# A nanobody against the strand and helices of a sulfide:quinone oxidoreductase

The surface this nanobody covers on sulfide:quinone oxidoreductase from Aquamicrobium consists of an exposed strand, the loop leading into it and neighbouring helices rich in acidic residues. Nothing here is measured: structures and binding outcomes alike are computed predictions.

Target sequence: MWPFSLFGQPRKVHINLRHERFATANQIRPEDIPMLAEQGYAAVICVRPDNEQPNQPTFEEIAGEARKHGMKAFYIPVSSVPTVDQAERFKKVMANIDGPVLGYCRSGTRAAILYSLLER

Starting nanobody: QVQLQESGGGLVQAGGSLKLSCTASGLTSSTTVLGWFRQIARKKREFVASINLIDGTTNYLDSVKGRFIISRDDAKNTLYLQMNSLKPEDTAVYYCAALERKRSGNIIILTQYWGQGTQVTVSS

The two are predicted to dock like this:
């Protein structure tokens, strides 16, 4: 079944700019990756654990499509509140990316909280 | 509202060529990219080609690069996909797509519009 509605209703991605190099979004799909690459994102960071909901794209499905478009993909799954170890992993990932990064989860909230921990 | 209508699909022998067209209505200054996707049977929809409406930059799926050419006619609001050296694995429903980008403060909404698709069948 297509993720789009009957009559091709549009697919929307809501992006919240958090910093010049970091933005957050709701759950993305593989079909969104070409347009995210066109927007200039150098990487995506999946903050959503696989298998949270039926029909949720896996991290590997997203990463596979990202590779086709020269975009890096990283997996830092957060089930509830980000830990210090997750924040450390996030910091290292951000340091290795040259360009803007999009973090996503179900709604974008966990990704935003994870980013906020870089401020200590 | 953006509306997209594909045409030009059909049956063609392997090694042959086909040119798809997509007429668009409702495009605005917020429409930044036009492109083509395809749905191969029992697989997820995959990116084929795009053209950035601002700087003319094109992008292609690796497996079609050198065989497919995306182009447009601004006067007719029409997007094209010239498909050459067709292979049976190119058999799919081809969809035209348009990307709209709207920004309000720190919020960006990306909207991807789709056509209804046109069938391309490549016989061996």
């Amino acid at each position: 079944m297509w993720p789009f509605s009957l009559f091709g209703q549009p697919r929307k991605v809501h992006i919240n700019l958090r910093h010049e190099r970091f933005a957050t979004a709701n759950q993305i799909r593989p079909e969104d990756i070409p347009m995210l690459a066109e927007q200039g994102y150098a990487a995506v960071i999946c903050v959503r654990p696989d298998n949270e909901q039926p029909n949720q794209p896996t991290f590997e499905e997203i990463a596979g499509e990202a590779r086709k478009h020269g975009m890096k993909a990283f997996y830092i799954p957060v089930s509830s509140v980000p830990t210090v170890d997750q924040a450390e992993r996030f910091k290292k990932v951000m340091a290795n990316i040259d360009g803007p990064v999009l973090g996503y989860c179900r709604s974008g909230t966990r990704a935003a909280i994870l980013y906020s921990l870089l401020e200590r | 509202q953006v509306q997209l209508q594909e045409s030009g699909g059909g049956l063609v022998q392997a090694g042959g060529s086909l040119k798809l067209s997509c007429t668009a209505s409702g495009l605005t200054s917020s429409t930044t990219v036009l492109g083509w996707f395809r749905q191969i049977a029992r697989k997820k929809r995959e990116f084929v080609a795009s053209i950035n409406l601002i700087d003319g930059t094109t992008n292609y799926l690796d497996s079609v690069k050198g065989r497919f050419i995306i182009s447009r006619d601004d006067a007719k609001n029409t997007l094209y996909l010239q498909m050459n050296s067709l292979k049976p694995e190119d058999t799919a429903v081809y969809y035209c797509a348009a990307l709209e980008r709207k920004r309000s403060g720190n919020i960006i909404i990306l909207t991807q519009y789709w056509g209804q698709g046109t069938q391309v069948t490549v016989s061996s």

Numbering runs sequentially along each chain, without an antibody scheme. At the start, the binder's CDR3 pairs with the target strand through backbone hydrogen bonds to Arg11, Val13, Ile15 and Leu17. The three CDRs and nearby framework also cover the target helix bearing Pro34, Met35, Glu38 and Gln39. Each trial makes replacements in the working design, the best binder so far.

## CDR3 and its neighbours across the strand and helix

In trial 1, what L99N and Q112I do to predicted binding is strengthen it. In the binder's CDR3, Asn99 rests on target Met35 just as leucine does. Ile112 gives up glutamine's hydrogen bond to the backbone of target Glu31, but keeps the backbone bond to Arg11 and the contact with Met35, and adds packing on Arg11. Framework residues Phe37 and Trp114 also settle against target Glu31. Isoleucine's preference for strands may contribute, though neither replacement is tested alone. Both are carried forward.

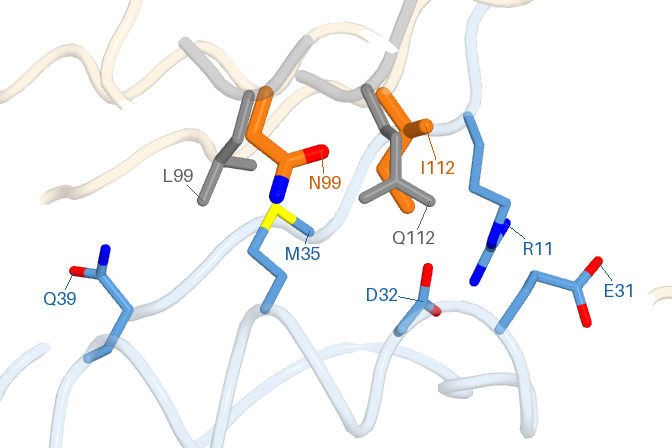
Q112I and L99N near target Arg11, Glu31 and Met35, with old side chains gray, new ones orange and target residues blue. Dashes in these pictures mark polar contacts in a single prediction; the text goes by what most predictions agree on, which may be fewer bonds.

In trial 2, the N106R and I107L changes seem to do nothing to predicted binding. Binder Arg106 retains the backbone bond to target Leu17 but loses asparagine's packing there. Leu107, like isoleucine, only grazes the strand around target Ile15 and Asn16. Neither side chain appears to bear much load, and the working design stands.

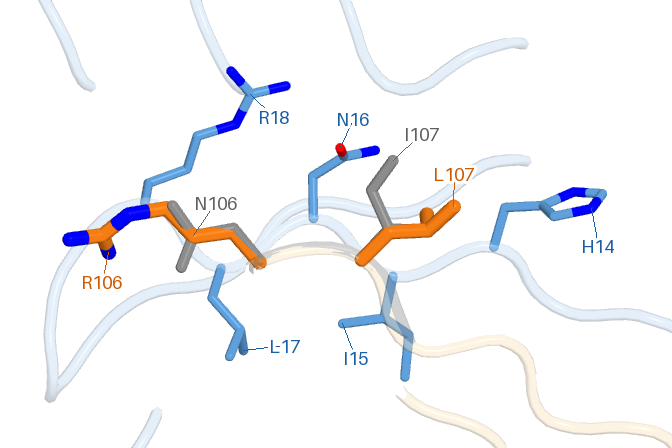
N106R and I107L beside the target strand from His14 to Arg18.

In trial 3, S50Y and I112L presumably make the binder far inferior to the working design in predicted binding. Beforehand, CDR2's Ser50 just brushes target Glu38, while Ile112 bonds to Arg11 and packs on it and Met35. The variant has no reliable placement, so its contacts are unknown. A rigid tyrosine ring might crowd the helix, or leucine's different branching might fit poorly at 112. Both are dropped.

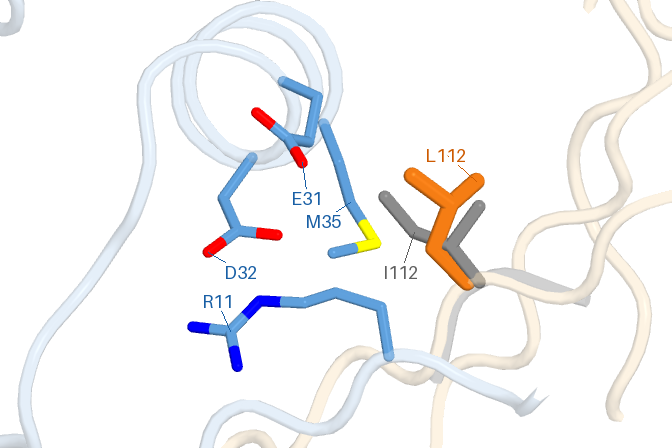
I112L near target Arg11, Glu31, Asp32 and Met35, with the variant overlaid on the working design's pose.

Trial 4 evaluates V33L and I109V, and the result is a tighter predicted binder than the working design. In CDR1, valine reaches only target Glu38, whereas the longer Leu33 also reaches Met35, a natural hydrophobic partner. In CDR3, Val109 keeps the contact with target His14 and adds Lys12. These gains plausibly outweigh the packing lost between binder Leu110 and target Gln39, and between binder Ile112 and target Met35. The pair joins the working design.

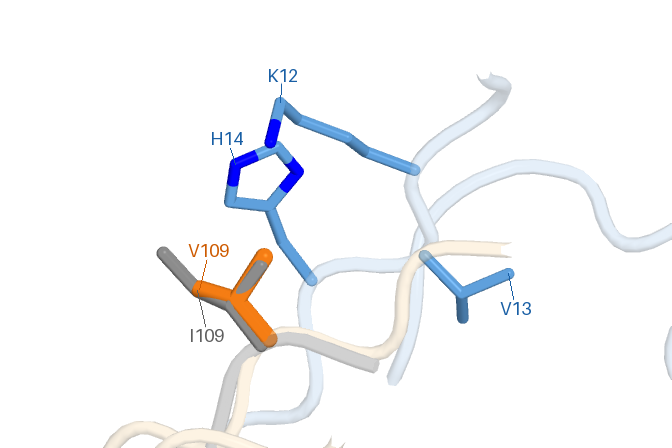
I109V beside target Lys12, Val13 and His14.

In trial 5, the binder carrying S50K and N106I matches the working design in predicted binding. Where serine has no lasting contact, Lys50 forms a salt bridge with target Glu38 and a hydrogen bond to the backbone of Pro34. Ile106 keeps the backbone bond to target Leu17 but no longer packs on it. The cost of stripping water from the lysine may cancel its new bonds, or the replacements may offset each other. Neither is kept.

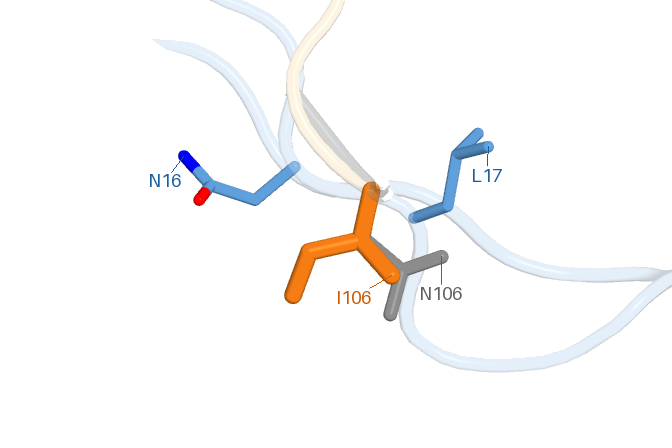
N106I next to target Asn16 and Leu17.

In trial 6, with L33P and N99S, the binder's predicted hold on the target loosens greatly. Pro33 loses leucine's contacts with target Met35 and Glu38, while Ser99 still touches Met35. Binder Arg101 also stops packing on target Gln39. Proline is the likelier cause, since its short ring offers less reach and constrains the backbone. Both are discarded.

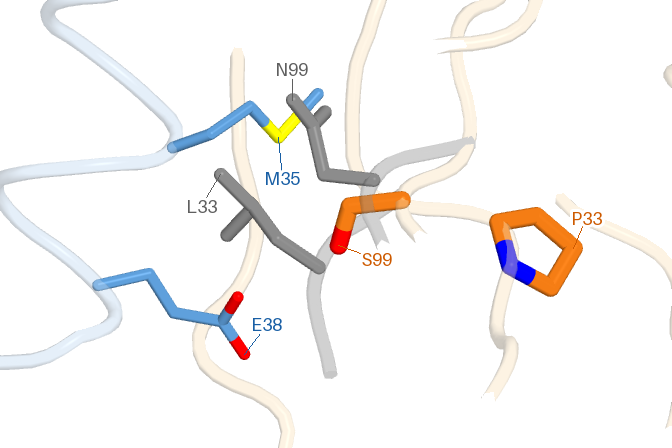
L33P and N99S near target Met35 and Glu38, with the earlier binder overlaid on the new pose.

## The middle and end of the paired strand

In trial 7, what V109I and L110K do to predicted binding is weaken it severely. In the working design, Val109 lies on target Lys12 and His14, and Leu110 bonds to the backbone of Val13 while bridging Ile15 and Met35. The variant cannot be placed with confidence. Isoleucine at 109 is compatible with the starting complex, so suspicion falls on Lys110, which would put a charge between hydrophobic side chains. The pair is dropped.

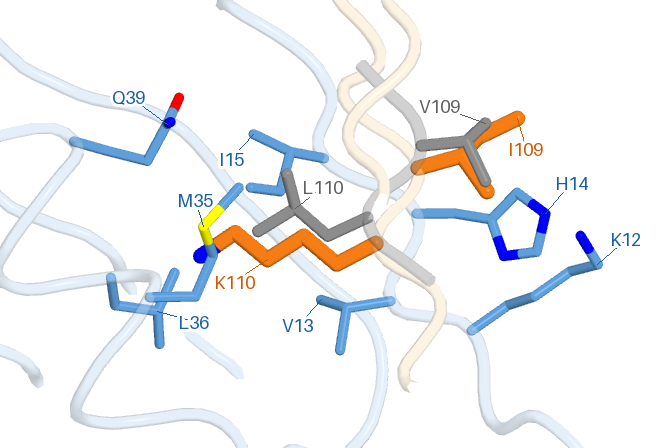
L110K and V109I near target Lys12, His14, Ile15 and Met35, with the variant overlaid on the working design's pose.

In trial 8, the N99V and I108F changes seem to hurt predicted binding badly. Val99 still meets target Met35, and Phe108 preserves isoleucine's backbone bond to Ile15 and its packing on Ile15 and Leu17. Elsewhere, binder Arg101 and Asn106 lose packing while Leu110 and Ile112 gain some. The contacts do not explain so large a decline, and neither replacement is kept.

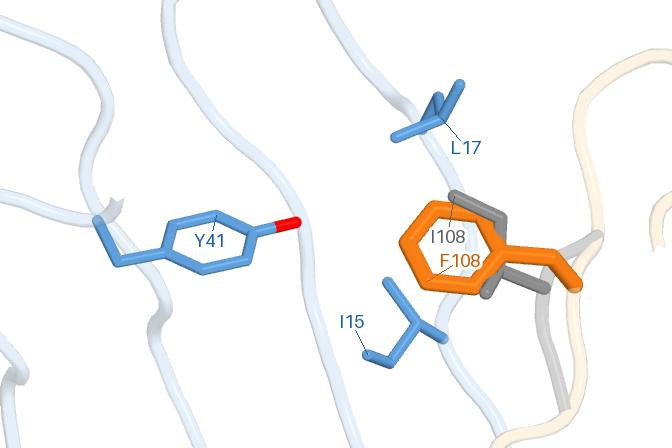
I108F near target Ile15, Leu17 and Tyr41.

In trial 9, R103M and L110Y presumably leave the binder far below the working design in predicted binding. No dependable pose emerges. CDR3's Arg103 has only a glancing contact with target Leu17 to lose, whereas Leu110 sits between target Ile15 and Met35. Tyrosine's bulk and polar hydroxyl probably suit that spot poorly. The working design stays.

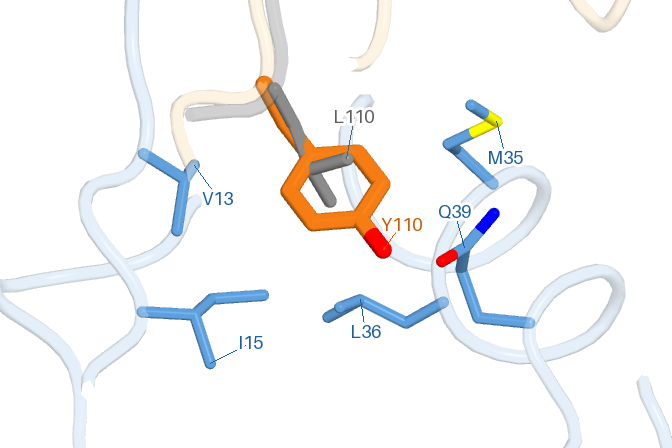
L110Y near target Val13, Ile15, Met35 and Gln39, with the variant overlaid on the working design's pose.

Trial 10 evaluates V109P and L110P, and the result is a much looser predicted binder, with no trustworthy placement. The two prolines displace side chains that pack on target Lys12, His14, Ile15 and Met35. Proline lacks a backbone amide hydrogen and fits strands poorly, so the pairing with target Val13 is likely disrupted as well. Both are rejected.

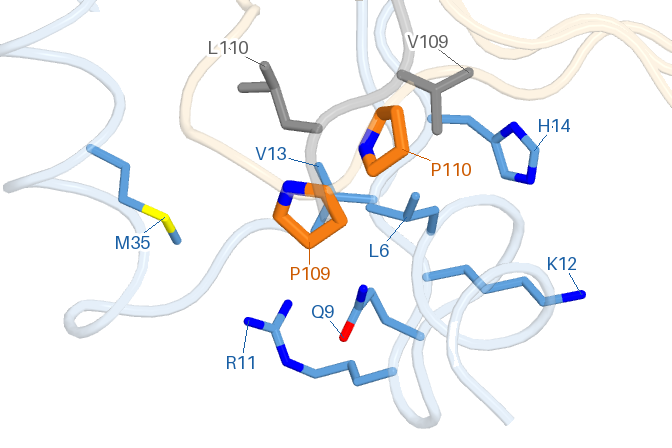
L110P and V109P beside target Lys12, Val13, His14 and Met35.

In trial 11, the binder carrying T111K and I112G falls far short of the working design in predicted binding. Thr111's packing on target Lys12 and Ile112's backbone bond to Arg11 both vanish. The binder shifts, and its Asn52 loses a hydrogen bond to target Glu38. Lysine may be repelled by this basic stretch of the target, and flexible glycine may fray the pairing. Neither is kept.

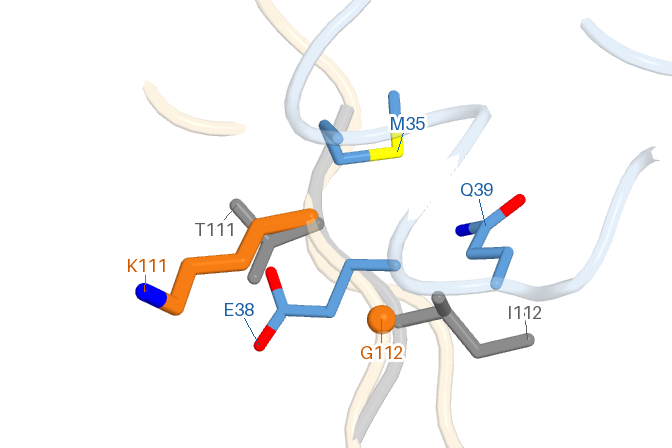
I112G and T111K with target Met35, Glu38 and Gln39, the earlier binder overlaid on the new pose.

## Around Met35, Glu38 and Gln39 of the target

In trial 12, with T32R and I107V, the binder's predicted hold is essentially unchanged. CDR1's threonine hardly reaches target Met35, whereas Arg32 packs on it and forms a salt bridge with Glu38. Val107 remains at the fringe of target Ile15 and Asn16. As in trial 5, a new salt bridge comes with no net gain, perhaps because water competes for the charges. The working design stands.

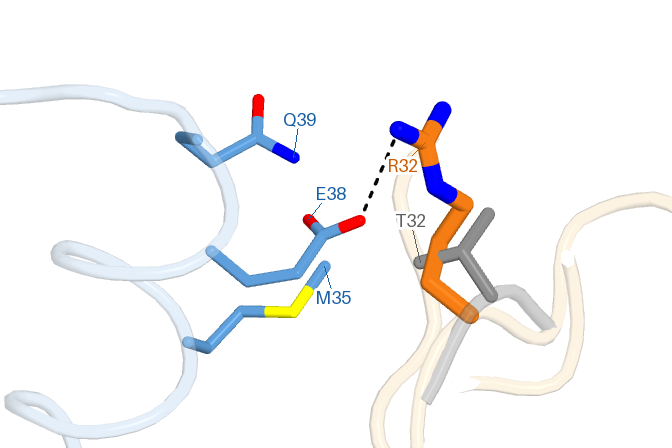
T32R near target Met35, Glu38 and Gln39.

In trial 13, what R101I and I107N do to predicted binding is weaken it. Ile101 still packs on target Gln39 but cannot supply arginine's hydrogen bond. Asn107 turns a marginal contact into a hydrogen bond with target Asn16. Since position 107 tolerates other replacements, losing the arginine is the more plausible cause. Both are dropped.

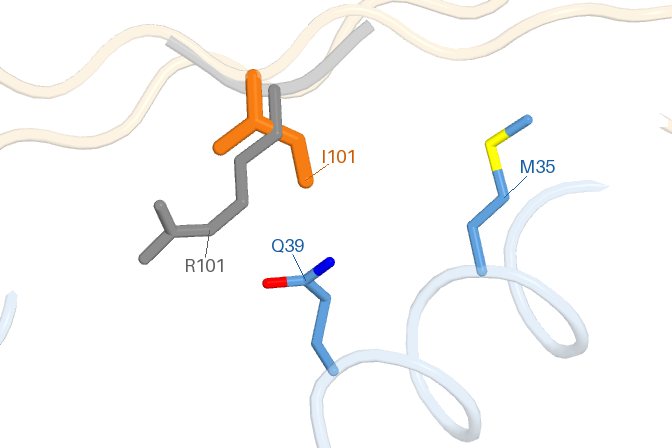
R101I beside target Met35 and Gln39.

In trial 14, the L110F and I112V changes seem to hurt predicted binding. Both positions keep their backbone bonds, and Phe110 touches target Gln39 in addition to Ile15 and Met35. Binder Thr111 gains packing on target Pro10, but Arg101 loses its packing on Gln39. The ring appears better tolerated than lysine or tyrosine, yet may crowd its neighbours, and the smaller Val112 could share the blame. Neither is kept.

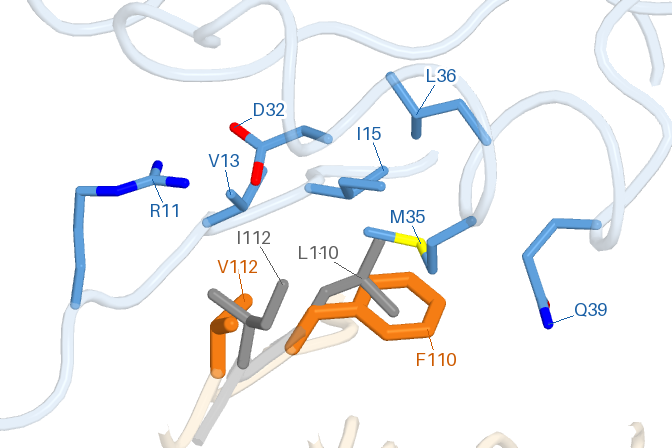
L110F and I112V near target Arg11, Val13, Ile15, Met35 and Gln39.

In trial 15, T32K and D55K presumably make the binder superior to the working design in predicted binding. Lys32 packs on target Met35, which threonine only skims, while CDR2's position 55 makes no lasting contact before or after. Binder Leu33, Arg101 and Leu110 gain packing on target Pro34, Met35 and Gln39, respectively. Arg32 also reaches Met35 without a gain, so that contact alone is an unlikely explanation. The broader packing may matter, as may reversing a negative charge on a binder that faces acidic helices. Both are carried forward.

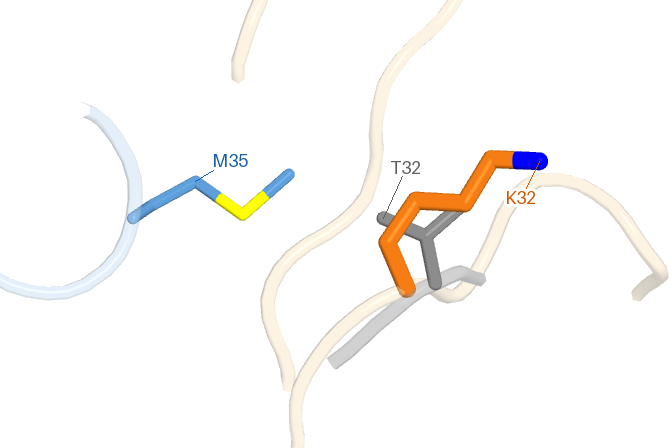
T32K beside target Met35.

## The whole interface

The best design overall comes from trial 15 and combines T32K, V33L, D55K, L99N, I109V and Q112I. It is predicted to bind far better than the starting nanobody, with a confidently modelled interface.

Final nanobody: QVQLQESGGGLVQAGGSLKLSCTASGLTSSTKLLGWFRQIARKKREFVASINLIKGTTNYLDSVKGRFIISRDDAKNTLYLQMNSLKPEDTAVYYCAANERKRSGNIIVLTIYWGQGTQVTVSS

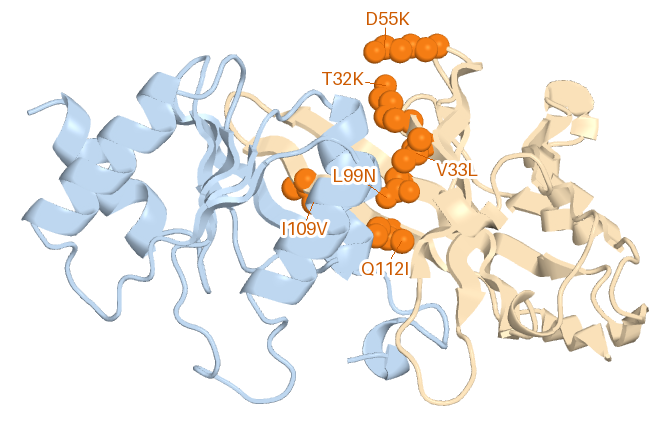
The final complex, with the target pale blue, the binder pale orange and side chains that differ from the start as orange spheres.

The predictions favor an intact CDR3 strand, with binder positions 106, 108, 110 and 112 bonding to the backbone of target Leu17, Ile15, Val13 and Arg11. Along it they favor aliphatic side chains: Ile108, Val109, Ile112 and especially Leu110, which links the target's strand to its helix. The side chains at 106 and 107 appear more forgiving.

Against the helices, they favor Leu33 over target Pro34, Met35 and Glu38, with Lys32 and Asn99 also on Met35, and Lys55 on CDR2. Binder Arg101 and Asn52 supply hydrogen bonds to target Gln39 and Glu38. In the framework, Phe37 and Trp114 cover target Glu31, Phe47 covers Pro34 and His69, and Lys44 pairs with Glu61.

The predictions weigh against proline or glycine in the paired strand, proline at 33, charged or aromatic residues at 110, and losing Arg101. Variants with extra salt bridges to target Glu38 show no net benefit. Because every trial changes two residues, these preferences for individual positions remain inferences.